# Side-chain substitutions in a minibinder against a HicB-like antitoxin

Target, a bacterial HicB-like antitoxin domain-containing protein: MKRIIQFHISKGDKYYTAEGVDLPVVTQGKTLDELAVNIQEAVDLHLEGENPADFDIAPNPSVLMNFELPQIHA

Starting minibinder, 85 residues: SKVIKRKDYEKLIKGLEKYLEEKGDIEDPPKFGNELVKRYQKLKIDAPFAISRSFGKYLRDVNDGKSFKEAFEDFRKELEKLVIN

Predicted starting complex, target first:
């Protein structure tokens, strides 16, 4: 069972988008703080009434946010 | 290839279209996007990764300036390609 669930984070013009690697969850937020809150809410909604073990997830998993930065000019 | 049952595709699209009709004009993209996420999650559809990737693209397209109508139509077409006949 996974104790850490991953999200890929990207930023467009105005918003960060989070796409789950280990859960089929997607959400967005205007700031990284808002995004973190929205990730938790989206995961909670996805698992509502479900057993996390059915998704290969341990109880109370941590979230790892893999943030891909925009192209950087050196 | 095709990973979505026709009934799940229709359930998802019908639910989202009803929600879009109820909202009319969309003036607050973060609020609208979060409400779409909630509705998508409550549908509990059998092929969630294929759908979530397409839905993520929809959110990014809207964030990057594509119209809601155009982005939703692109989303619907992408999902339809994944439907098992």

The binder sets helices 2 and 3 against the target. Helix 3 runs along the target's G12–Y15 loop, its largely nonpolar V21–V25 loop and the adjoining strands, while helix 2 reaches the target helix bearing L45 and H46.

All structures and changes in binding described here are computed predictions, untested by experiment. Each step makes one substitution in the current lead, initially the starting design.

## Step 1: K44N

Binder K44, in a loop, forms a salt bridge with target E50. With asparagine there, the design ranks lower. The variant cannot be placed reliably, but losing the charge pair is a plausible cause.

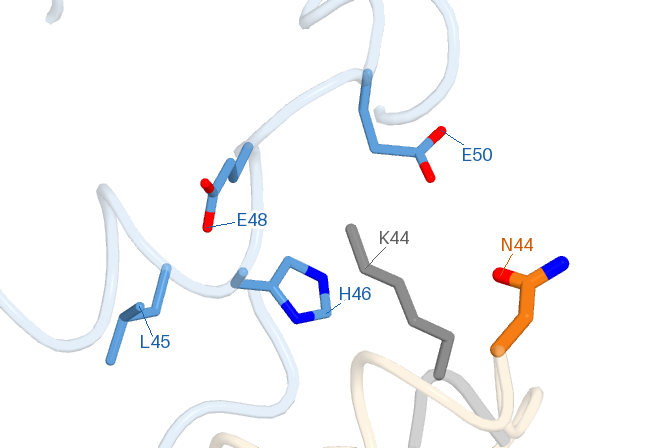
K44N overlaid on the earlier pose near target H46 and E50, with the old side chain gray, the new one orange and target residues blue. These views use one predicted model apiece and draw its polar contacts as dashes; some don't hold up in repeat predictions, and the text doesn't count them.

## Step 2: R60K

On helix 3, binder R60 rests against target T17 and pairs with E19. Lysine ranks about level, so arginine stays. The T17 contact goes but the salt bridge survives, suggesting that either positive side chain serves.

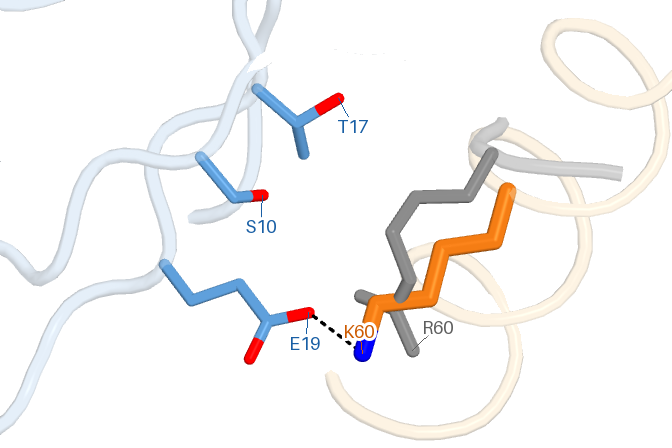
R60K beside target S10, T17 and E19.

## Step 3: S52H

Binder S52, on helix 3, sits against target P24. Histidine here is expected to hurt. No dependable model of the complex emerges; the ring may be too large for the space serine occupies.

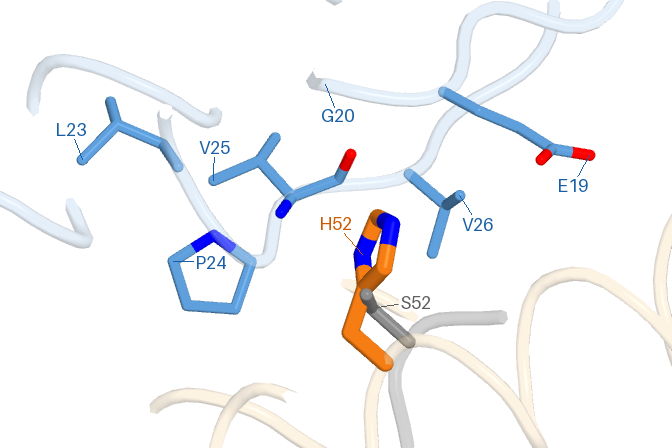
S52H among target residues including L23, P24, V25 and V26.

## Step 4: F49A

Binder F49, also on helix 3, lies across target V21, D22, L23 and P24. Cutting it back to alanine is expected to reduce affinity sharply. The variant's placement is uncertain, but a methyl group presumably cannot cover the loop as the ring does.

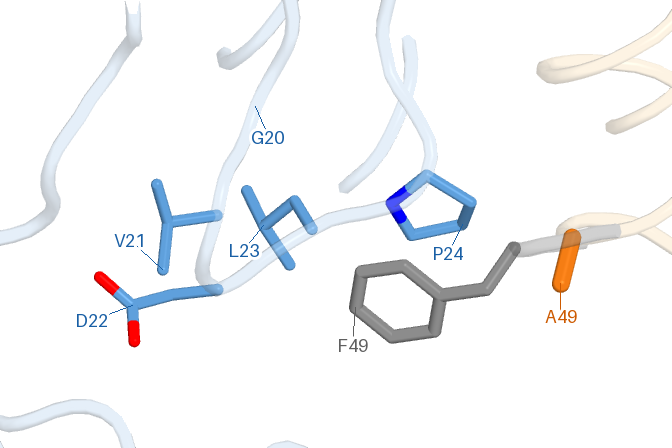
F49A at the target's G20–P24 segment.

## Step 5: N63I

Binder N63, on helix 3, contacts target G12 and Y15 and hydrogen-bonds to the backbone of K14 and Y15. Isoleucine performs comparably in silico and is not kept.

It touches target Y15 and Q28 without those backbone bonds. Helix 2 gains hydrogen bonds to target Q28 and A42, while helix 3 loses contacts with P24 and V26, so gains and losses may cancel.

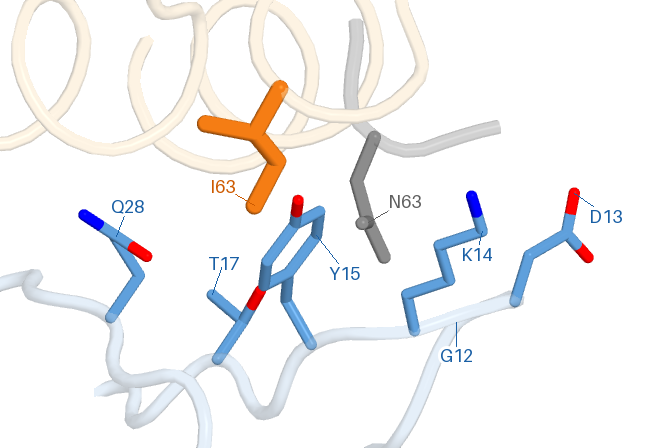
N63I near the target's G12–Y15 loop and Q28.

## Step 6: V37T

On helix 2, binder V37 leans on target V26. Threonine outperforms it in silico, and this variant becomes the current lead.

T37 meets target L45 and H46 instead. Elsewhere, binder P30 reaches target N38, and binder S52 gains a hydrogen bond to the backbone of target P24. Threonine keeps valine's branched shape with a hydroxyl replacing a methyl, which may suit the partly polar surroundings of the histidine.

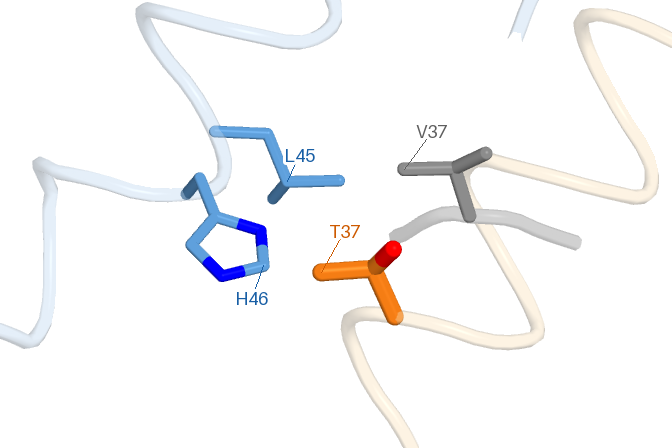
V37T beside target L45 and H46, with the old binder overlaid on the new pose.

## Step 7: N34Q

Binder N34, on helix 2, touches target L45. Lengthening it to glutamine gives a design that ranks lower. Q34 still reaches L45, but binder T37 no longer does, and binder S52 loses its bond to the target backbone. The extra methylene may nudge the interface out of register.

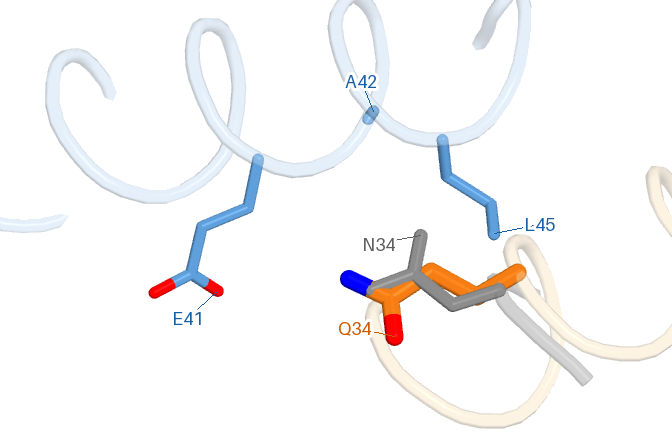
N34Q facing target E41, A42 and L45.

## Step 8: F49W

In the current lead, binder F49 covers target L23 and P24. Tryptophan is expected to enhance affinity and is carried forward.

The indole keeps those contacts and extends to target D22, so broader coverage of the loop is the likely benefit. Binder N63 also regains a bond to the backbone of target Y15, while binder Y40 eases away from target H46.

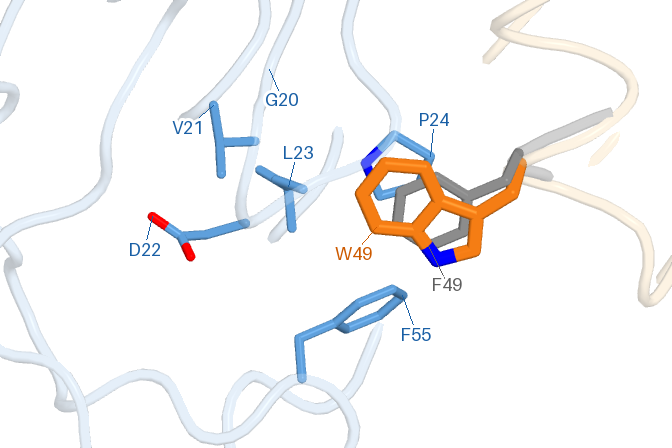
F49W with the target's G20–P24 segment and target F55.

## Step 9: D64N

Binder D64, on helix 3, has no persistent contact with the target in the current lead. Asparagine leaves the ranking essentially unchanged and is not adopted. It finds no partner either, suggesting that this charge matters little, although neighbouring N63 loses its bond to the backbone of target Y15.

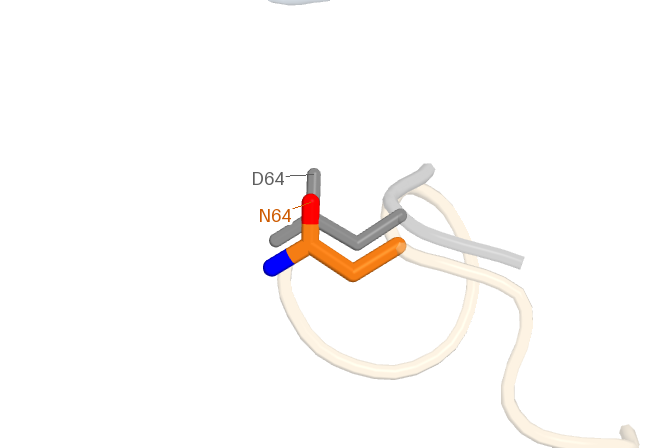
D64N, with no target residue near enough to draw.

## Step 10: Y40F

Binder Y40, on helix 2, only grazes target P24 and H46. Phenylalanine, which lacks the hydroxyl, underperforms in silico. F40 holds no lasting target contact, though the backbone of binder L59 gains a hydrogen bond to target Q28. A polar group may be useful here, but the contacts do not clearly explain the drop.

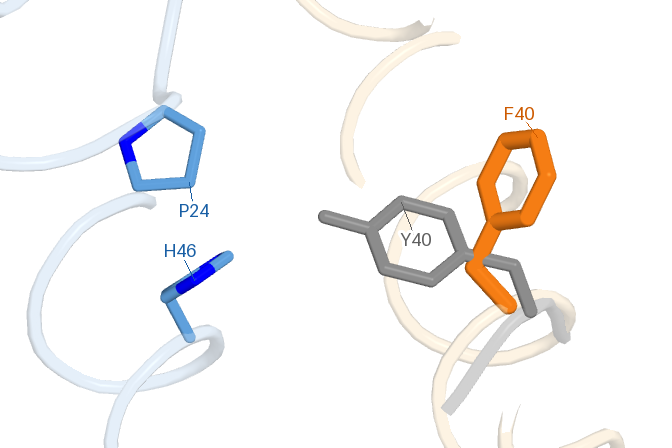
Y40F near target P24 and H46.

## Step 11: W49L

Binder W49 spreads over target D22, L23 and P24. With leucine in its place, the design ranks far lower. There is no trustworthy pose to inspect, but together with alanine this suggests that the loop calls for a broad aromatic face, beyond simple hydrophobicity.

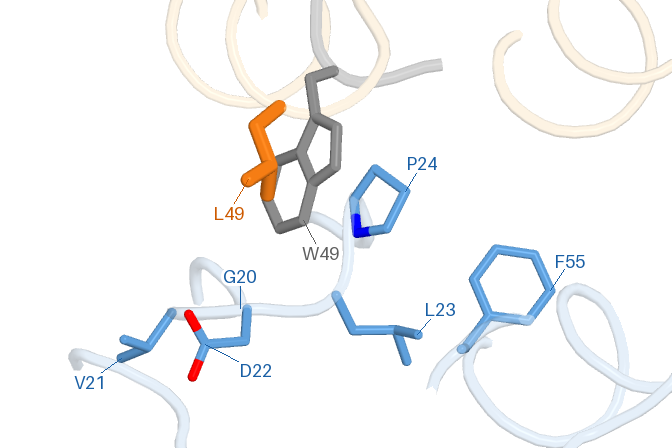
W49L with the target's G20–P24 segment and target F55.

## Step 12: S52Y

Binder S52 now both touches target P24 and hydrogen-bonds to its backbone. Tyrosine is expected to reduce affinity.

The ring contacts target P24, V25 and V26, yet the hydrogen bond disappears and binder P30 leaves target Q28. As with histidine, bulk seems a poor exchange for serine's close fit.

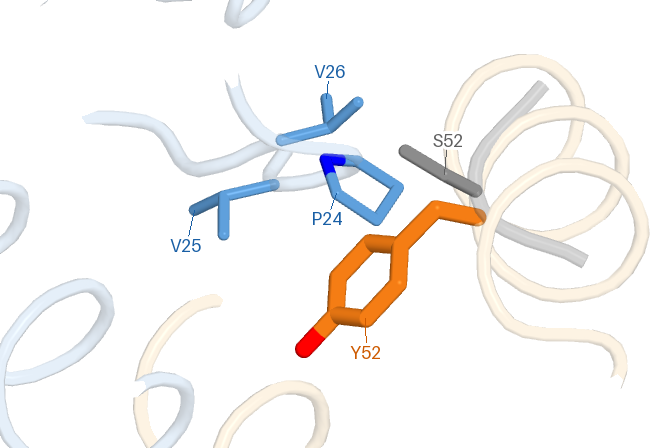
S52Y against target P24, V25 and V26.

## Step 13: Y40N

Asparagine now replaces binder Y40, with its glancing contacts to target P24 and H46. The two designs rank about equally, and tyrosine stays.

N40 has no stable partner, and the binder shifts. Its G33 and N34 gain hydrogen bonds involving target T27, Q28 and N38, while its P30 and N34 lose packing. This rearrangement may compensate for losing tyrosine in a way that phenylalanine does not.

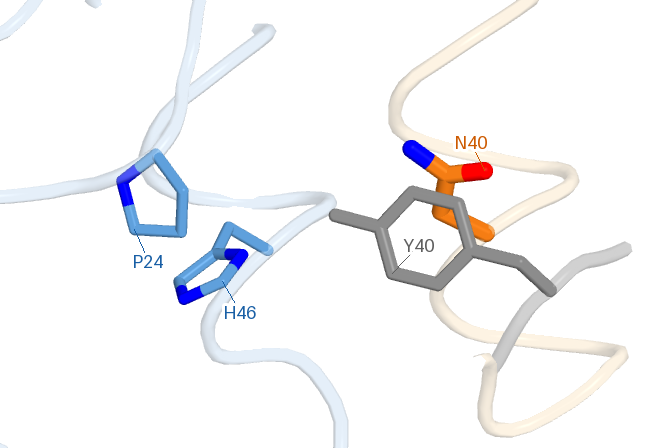
Y40N near target P24 and H46.

## Step 14: N63D

Binder N63 lies against target G12 and Y15, bonding to the Y15 backbone. Aspartate is expected to help and joins the current lead.

D63 contacts the whole target G12–Y15 loop and hydrogen-bonds to the backbone of D13, K14 and Y15. A carboxylate accepts hydrogen bonds through both oxygens, so it probably suits the loop's backbone NH groups better than an amide does. Target K14 may also favor the negative charge.

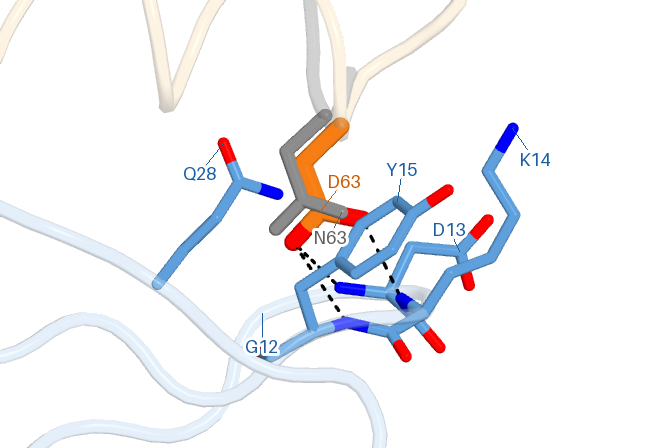
N63D at the target's G12–Y15 loop, with Q28 nearby.

## Step 15: P48G

Binder P48, early in helix 3, rests on target P24. Glycine makes no appreciable difference in silico, so proline remains. G48 merely brushes P24, which suggests that this piece of packing contributes little.

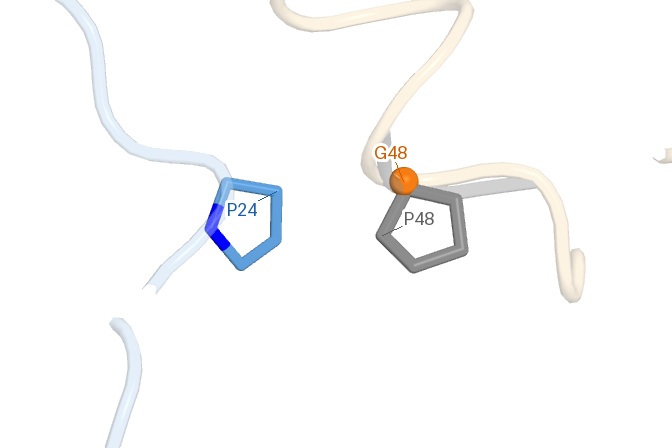
P48G beside target P24.

## Step 16: D63K

Binder D63 engages target G12–Y15 through packing and hydrogen bonds to the backbone. Reversing its charge with lysine is expected to hurt badly.

K63 touches only target G12, and binder L59 loses contact with target Q28. Isoleucine also lacked the backbone bonds yet matched asparagine in an earlier design, so lysine may carry an added penalty: a positive charge near backbone NH groups and target K14.

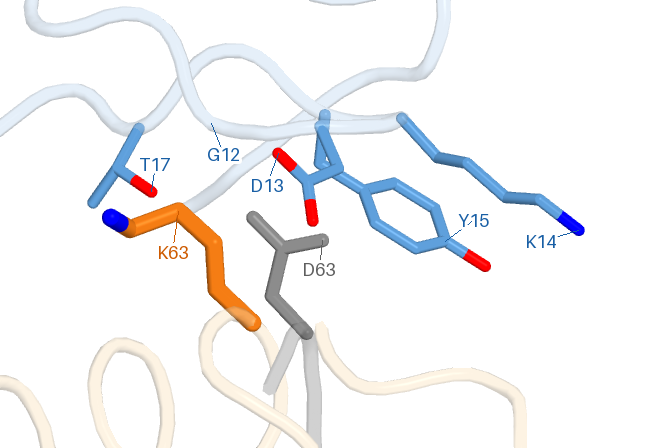
D63K at the target's G12–Y15 loop, with T17 nearby.

## Step 17: P29L

Binder P29, on helix 2, contacts target Q28. The leucine variant ranks alongside the current lead and is not retained. It meets the same glutamine, so either nonpolar side chain appears adequate.

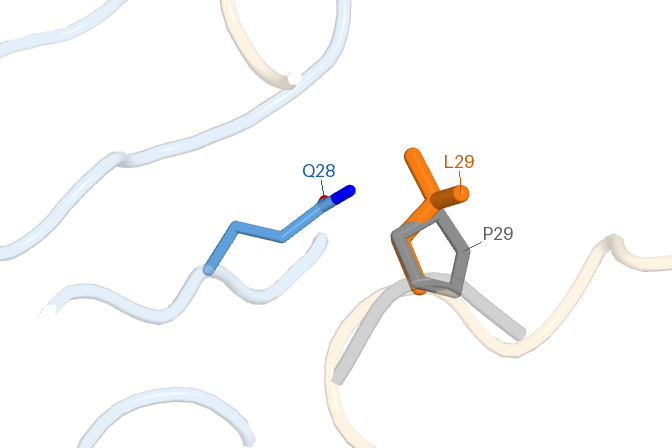
P29L beside target Q28.

## The final design: V37T+F49W+N63D

The best design of the series, V37T+F49W+N63D, ranks far higher than the start, and its interface is predicted with confidence.

Final sequence: SKVIKRKDYEKLIKGLEKYLEEKGDIEDPPKFGNELTKRYQKLKIDAPWAISRSFGKYLRDVDDGKSFKEAFEDFRKELEKLVIN

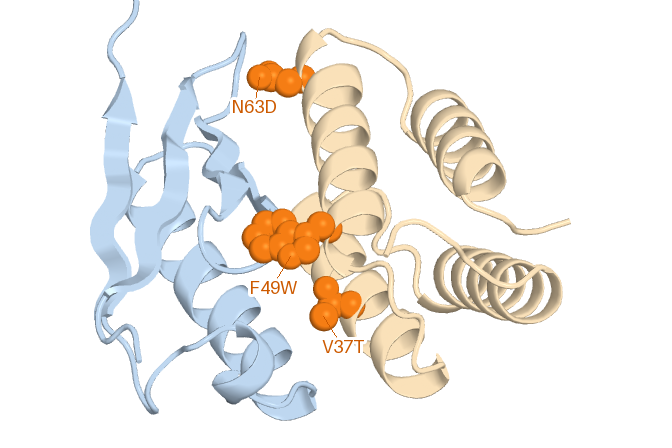
The final complex, with the target pale blue, the binder pale orange and the side chains of V37T+F49W+N63D as orange spheres.

## What this target wants from a binder

The predictions favor anchoring helix 3 on both target loops. At binder position 49 they prefer a large aromatic over target D22–P24, with tryptophan ahead of phenylalanine. At 63 they prefer aspartate, accepting hydrogen bonds from the backbone of target D13–Y15. Between these, a small serine at 52 fits against target P24, and either arginine or lysine at 60 pairs with target E19.

On helix 2, the models favor threonine at 37 and asparagine at 34, both against target L45. Lysine is preferred to asparagine at loop position 44, although its salt bridge is not among the final contacts. Binder positions 29, 48 and 64 tolerate the substitutions tried.

The predictions argue most strongly against alanine or leucine at 49 and lysine at 63. They also disfavor bulky rings at 52, the longer glutamine at 34 and phenylalanine at 40.